Interviewer: A tyrosine on a helix of our target, Excisionase, sits ringed by side chains from a nanobody binder.

The target sequence is: MTDEPKKHRFLTISQTAEELNVNQNQIRALLSSGELRGIQVGGRGLWRIGANDIEDFIAETYRRTAERIAAGELKGDGESGPE

The starting nanobody is: QLQLVESGGGLVQPGGSLRLSCEASGFTSSRYIMGWYRQAPGKQRELVAFITPRGKQEYADSVKGRFTISRDNAKNTVYLQMNSLRPEDTAIYYCAASRPTNGGPRTYWGKGTPVTVSS

A model of the two together, with the target as the first chain:
Amino acid sequence: MTDEPKKHRFLTISQTAEELNVNQNQIRALLSSGELRGIQVGGRGLWRIGANDIEDFIAETYRRTAERIAAGELKGDGESGPE
Amino acid sequence: QLQLVESGGGLVQPGGSLRLSCEASGFTSSRYIMGWYRQAPGKQRELVAFITPRGKQEYADSVKGRFTISRDNAKNTVYLQMNSLRPEDTAIYYCAASRPTNGGPRTYWGKGTPVTVSS
Repeated sequence: MTDEPKKHRFLTISQTAEELNVNQNQIRALLSSGELRGIQVGGRGLWRIGANDIEDFIAETYRRTAERIAAGELKGDGESGPE
Repeated sequence: QLQLVESGGGLVQPGGSLRLSCEASGFTSSRYIMGWYRQAPGKQRELVAFITPRGKQEYADSVKGRFTISRDNAKNTVYLQMNSLRPEDTAIYYCAASRPTNGGPRTYWGKGTPVTVSS
């Protein structure tokens, strides 16, 4: 028996925003730009985002952040590092 | 308080193996992107490998096929299995934890564990 909630194969915009710790408008912007892949159900802007697409987005975003770390570019909320 | 503690570094001959561990405390590491970085003297810190919350693994080209990142959620610990080690793998290895935020990513670092690959 697991203690974890059952994971969805597809997530709503609201669920995706919670998982990525951003607001829903940011998810809508990412979908519109194509940075986050998703499908529209019924052709009316009802979005569903695959769990694998969320994981791909996380990985792609993290790689870009790692490049900034390697270049010594530390910005934002009081980031830590060897510098 | 959020802490990452690396262990398992040491001196090893070329072709040898080491397993690094990163024990997390003060947070649930399975909800973070966990990564290993390394920094050799006179060089910039570089990404070696990372694992996402749902388990997607990624590696730097220089270590693919030789290193494996893994996670034991019950122990709140992330591992780096390093096989077929080469002198150019010599560095201080750092564990890192990250989550996206509205203001950009926050990264928390461990103290580092030194690895020396030498005859």

How do they meet?

Designer: Every structure and binding effect here is computed, and none is measured. Numbering runs sequentially along each chain, not by an antibody scheme. That tyrosine is target Y62, surrounded by binder I33, Y37, L47, F50 and S98. Nearby, the binder's CDR2 residues R54, K56 and E58 form salt bridges with target E19, D56 and R63, respectively.

Interviewer: Binder N102, in CDR3, grazes target N21, V22, N23 and Q26. What does N102R do to binding?

Designer: Predicted binding becomes much weaker than for the start, our baseline. No reliable pose emerges, so I can only suggest that long, charged arginine fits poorly against this stretch.

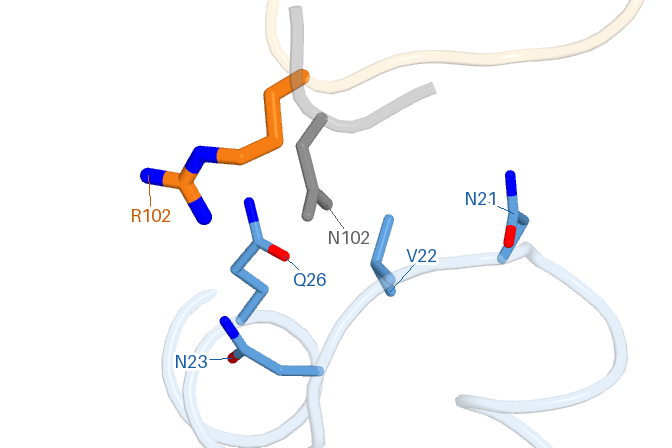
N102R is overlaid on the earlier pose, with the old side chain gray, the new one orange, and target N21, V22, N23 and Q26 blue. These views use one predicted model apiece and draw its polar contacts as dashes; only those that persist from model to model count as bonds in the text.

Interviewer: S98, in CDR3, rests against target Y62. True or false: the S98V candidate and the baseline bind about equally?

Designer: False; it is predicted to bind far worse, and it cannot be placed with confidence. Valine branches and lacks serine's hydroxyl, which may suit a tight space beside the ring poorly.

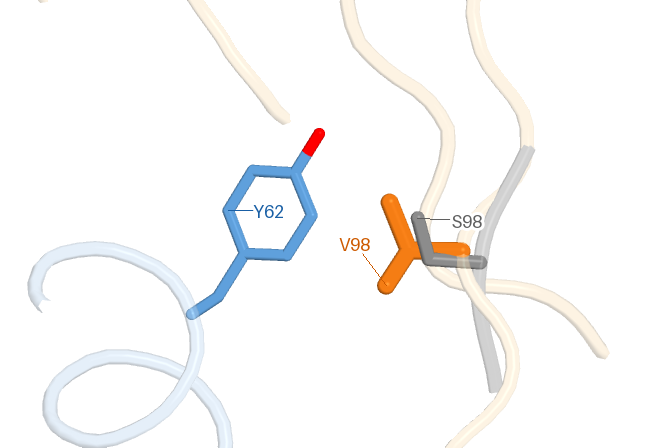
S98V is laid onto the earlier pose beside target Y62.

Interviewer: I33, in CDR1, contacts target I58 and Y62, while T107, in CDR3, skims target I69 and S80. Any penalty from I33D/T107Y?

Designer: Yes, a large predicted penalty, with no dependable pose. Burying aspartate's charge against a hydrophobic patch is a plausible cause, but the two substitutions cannot be separated.

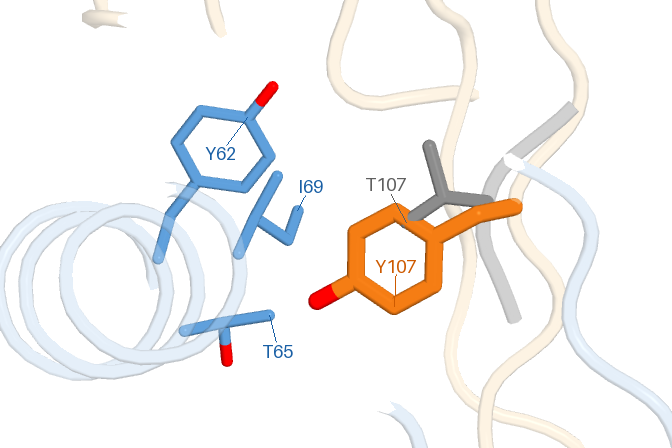
T107Y is overlaid on the earlier pose near target Y62, T65 and I69.

Interviewer: P100, in CDR3, only brushes target L20 and N21. Should P100L bind worse than the baseline?

Designer: No, it is expected to bind better, and it becomes the baseline. Leucine packs against target F57, and its backbone hydrogen-bonds to target N21. It probably reaches hydrophobic surface that proline cannot, while freeing the backbone from proline's ring.

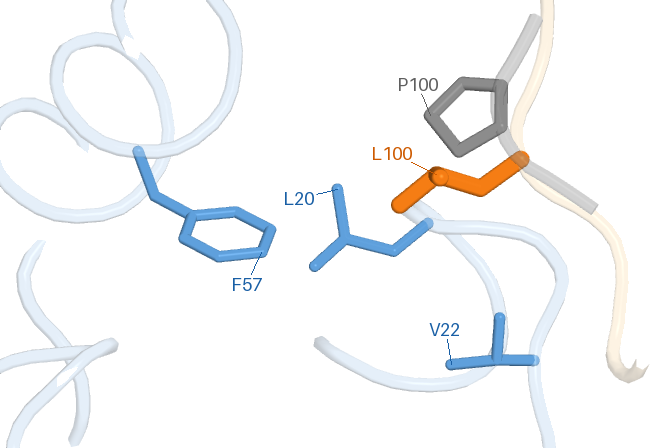
P100L is shown with target L20, V22 and F57.

Interviewer: Next door, binder T101 lightly touches target N21, V22 and Q26. Would T101V be worth keeping?

Designer: No, predicted binding declines. Valine makes the same faint contacts, but binder N102 loses packing against target N23 and a backbone hydrogen bond to target Q26. The cost may come indirectly, through a shift in the loop.

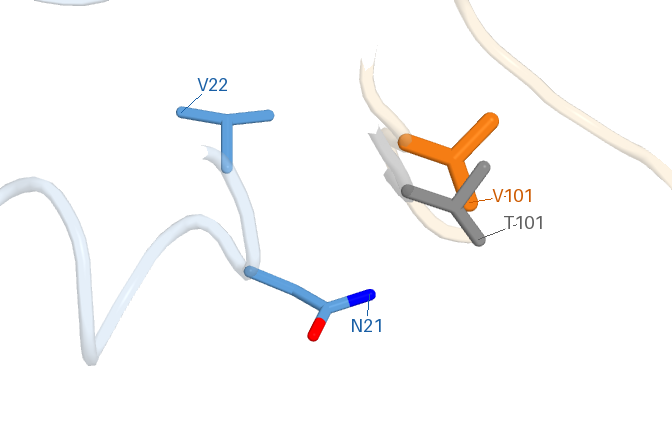
T101V appears beside target N21 and V22.

Interviewer: Back to binder S98, against target Y62. With S98K, would binding get stronger?

Designer: No, it is predicted to weaken sharply, leaving no trustworthy pose. Lysine and valine differ chemically but are both bigger than serine, which suggests limited room, a need for the hydroxyl, or both.

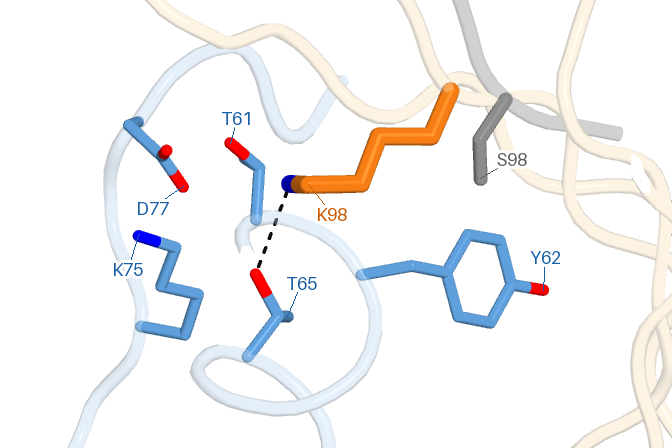
S98K is shown with target T61, Y62 and T65.

Interviewer: Binder L100 now lies against target F57 and hydrogen-bonds to target N21. What consequence does L100E have?

Designer: Modelled binding becomes weaker. Glutamate keeps the backbone bond but loses the F57 packing. That suggests leucine's hydrophobic side chain matters in its own right, beyond the removal of proline.

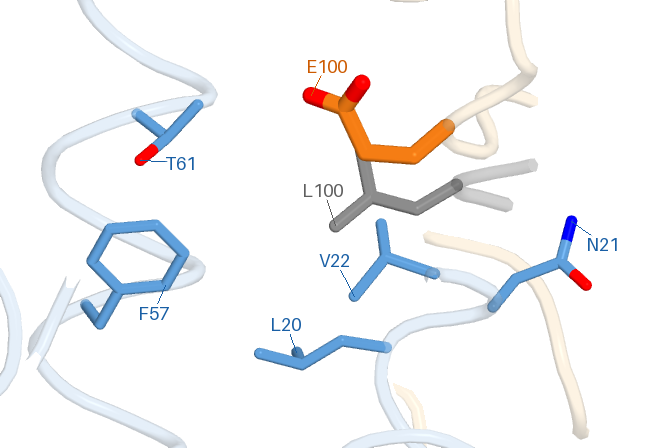
L100E sits among target L20, N21, V22 and F57.

Interviewer: F50, in CDR2, covers target A59, Y62 and R63, and P105, in CDR3, grazes target T65. Is it true that F50P/P105A binds about as well as the baseline?

Designer: No, it is predicted to bind far worse, with no settled pose. Proline removes an aromatic surface and may distort the binder's strand, though P105A could also contribute.

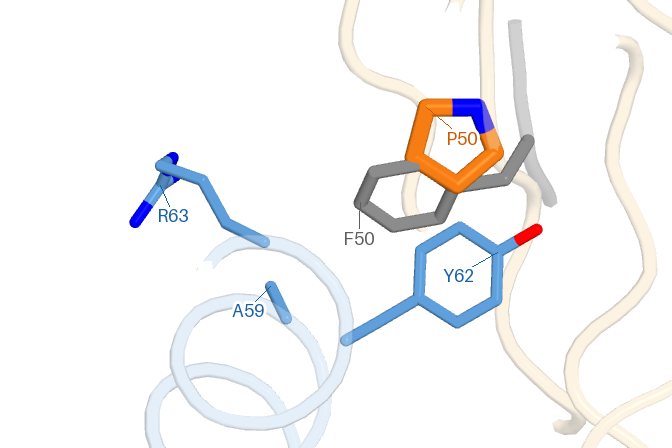
F50P is shown with target A59, Y62 and R63.

Interviewer: Binder E58 forms a salt bridge with target R63. Does E58V carry a penalty?

Designer: None is predicted, and no bonus either, so the baseline stays. Valine gives up the bridge and merely brushes target A59. The charge pair may earn little because water competes for both partners.

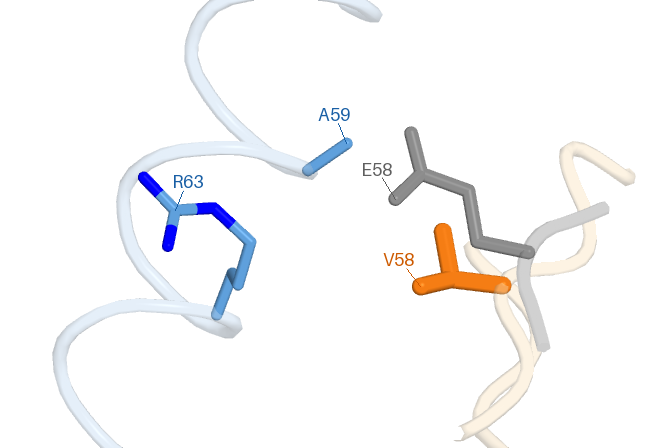
E58V appears near target A59 and R63.

Interviewer: R99, in CDR3, leans on target N21. Should we expect R99S to bind worse?

Designer: Yes, far worse in the prediction. Serine makes no lasting target contact, and binder L100 loses its backbone bond to N21. Arginine may help hold this part of CDR3 in position.

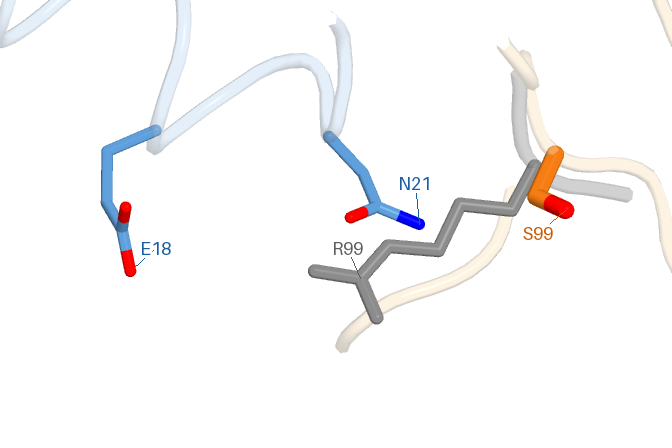
R99S is shown with target E18 and N21.

Interviewer: Binder I33 contacts target I58 and Y62. Binder R54 bridges to target E19 and lies against target E55 and the like-charged K7. Is I33M/R54Q worth adopting?

Designer: No, computed binding falls steeply, and the pose is uncertain. Glutamine cannot keep a salt bridge, and flexible methionine may fit less snugly than isoleucine. Either or both could be responsible.

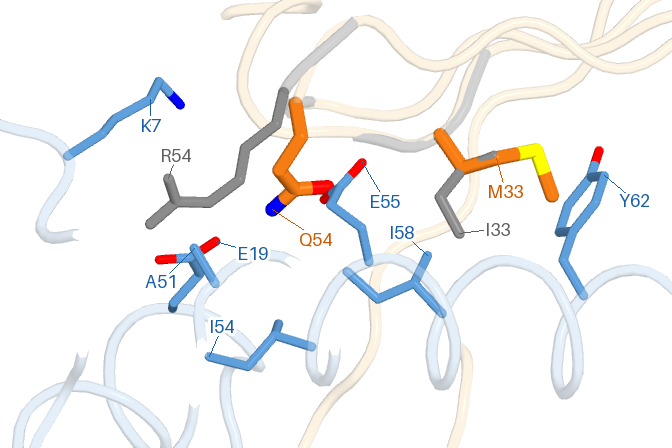
I33M/R54Q is overlaid on the earlier pose near target K7, E19, E55, I58 and Y62.

Interviewer: Binder R99 still rests on target N21. Would R99N strengthen binding?

Designer: No, predicted binding weakens instead, though less than with serine. Asparagine retains a faint touch on N21, and the neighbouring backbone bond survives, which may explain the milder loss. Both shorter residues seem to lack arginine's reach.

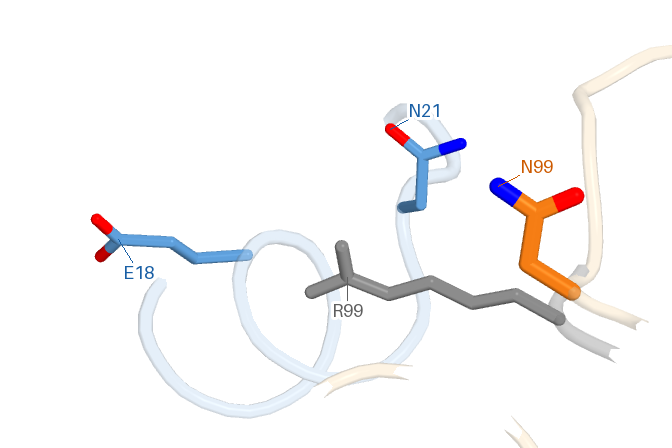
R99N appears beside target E18 and N21.

Interviewer: Binder T101 has only glancing contact with target N21, V22 and Q26. What effect does T101I have?

Designer: Essentially none on predicted binding, so threonine stays. Isoleucine just grazes V22. Since it lacks a hydroxyl too, losing that group cannot alone explain valine's decline. Here binder N102 keeps its contacts, which may be the difference.

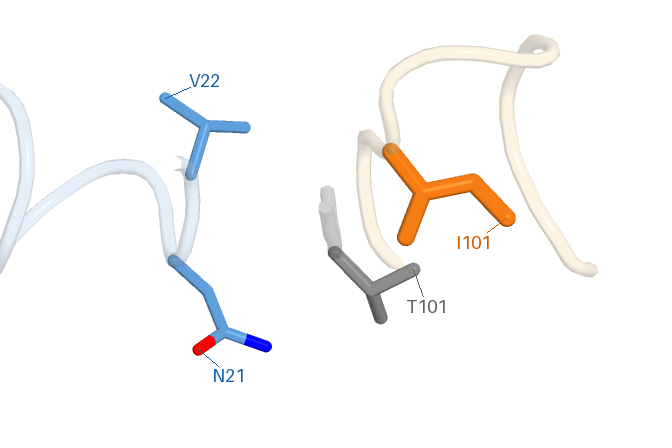
T101I is shown with target N21 and V22.

Interviewer: Binder I33 sits against target I58 and Y62, and binder R99 against target N21. True or false: I33W/R99F roughly matches the baseline?

Designer: False; it is predicted to bind far worse. Tryptophan still meets I58 and Y62, but phenylalanine hardly reaches N21, and binder Y37 loses its hydrogen bond to Y62. Added bulk may shift the interface, although losing arginine is costly even alone.

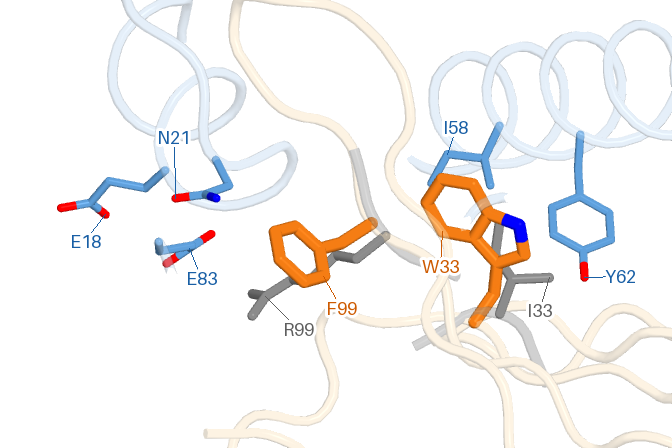
I33W/R99F appears with target E18, N21, I58 and Y62.

Interviewer: Binder K56 pairs with target D56 and contacts target A59, while binder T107 skims target S80. Any penalty from K56R/T107V?

Designer: None; it's a predicted bonus, and both join P100L in the baseline. Arginine keeps lysine's contacts despite approaching the positive target R63. Valine brushes target T65, I69, D77 and G78. Arginine's broader charged group or valine's greater hydrophobicity might help, but neither substitution is isolated.

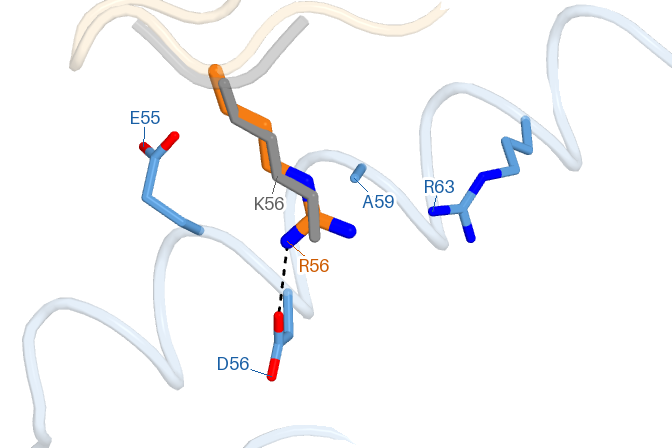
K56R sits among target E55, D56, A59 and R63.

Interviewer: Binder L100 engages target F57 and N21. Binder N102 now contacts target V22 and hydrogen-bonds to target N23 and Q26. Should L100N/N102I bind worse?

Designer: Yes, it is expected to bind worse than the baseline. N100 only grazes target L20, N21 and V22, while I102 packs against V22 and F57 without those hydrogen bonds. Moving the hydrophobic side chain along the loop apparently fails to repay the lost polar contacts.

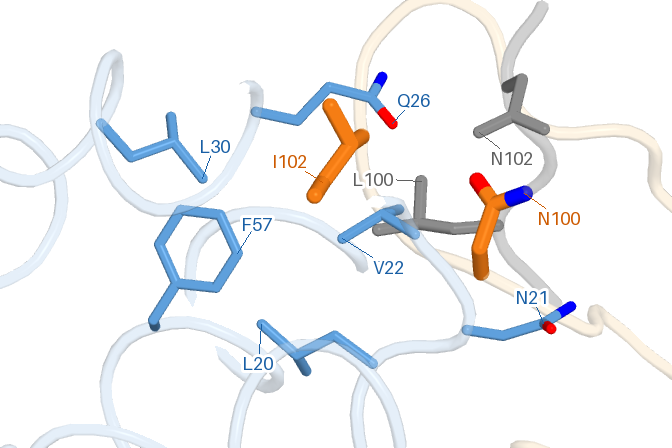
L100N/N102I is shown near target L20, N21, V22, Q26 and F57, with the old binder laid onto the new pose.

Interviewer: Binder F50 lies against target A59 and Y62. Would F50V be worth keeping?

Designer: No, predicted binding drops greatly, with no convincing pose. Valine is hydrophobic too, so the position probably needs the size or flat face of the ring. That also fits the proline candidate.

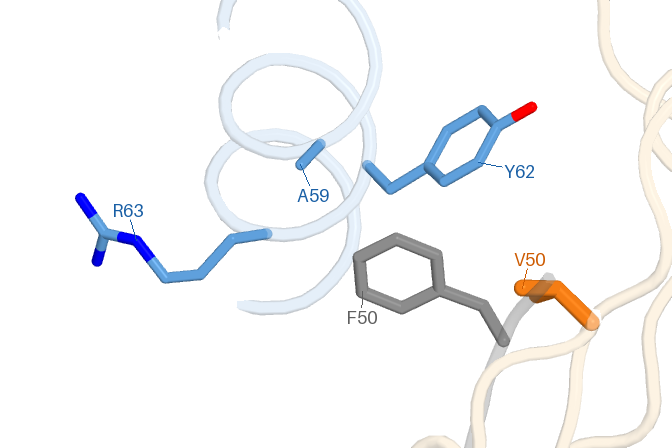
F50V appears with target A59, Y62 and R63.

Interviewer: G35, in CDR1, scarcely reaches target Y62. If the binder carried G35M, would binding get stronger?

Designer: Yes, it is predicted to strengthen, and the substitution is kept. Methionine still only grazes Y62, and binder Y37 and L47 lose their hold on that ring. Meanwhile, binder R45 gains packing against target I69, as do binder T52 and R56 against target E55. The interface may resettle, but methionine's own contacts do not explain the gain.

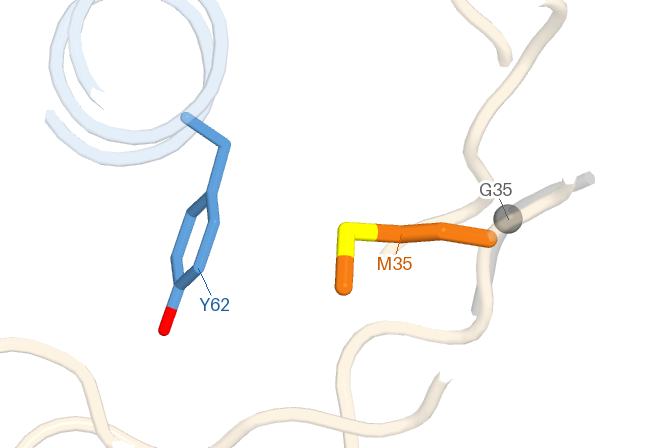
G35M is shown beside target Y62.

Interviewer: Which candidate is best overall?

Designer: The one carrying G35M/K56R/P100L/T107V, predicted to bind far better than the start, with a confidently modelled interface.

Its sequence is: QLQLVESGGGLVQPGGSLRLSCEASGFTSSRYIMMWYRQAPGKQRELVAFITPRGRQEYADSVKGRFTISRDNAKNTVYLQMNSLRPEDTAIYYCAASRLTNGGPRVYWGKGTPVTVSS

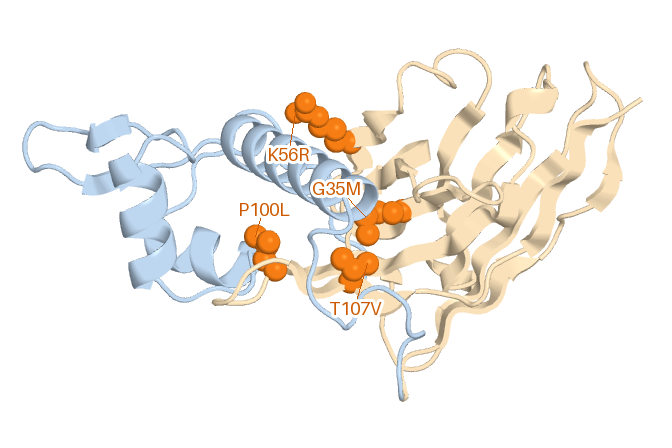
The whole final complex shows the target in pale blue and the binder in pale orange, with the G35M/K56R/P100L/T107V side chains as orange spheres.

Interviewer: So what does this target want from a binder?

Designer: Around target Y62, the predictions favor an aromatic ring at binder position 50, a small serine at 98 and methionine over glycine at 35. Isoleucine probably suits 33, though it changes only in paired substitutions.

Along target L20 to Q26, they favor binder R99 for its reach, hydrophobic L100 extending to target F57, and N102 for its hydrogen bonds. Facing target E19 and D56, the best candidate has positive side chains at binder 54 and 56, with R56 supported only together with V107. The salt bridge from binder E58 appears dispensable.

The predictions argue against enlarging binder S98, shrinking F50 or R99, placing valine at 101, or putting a charge at 100 or 102.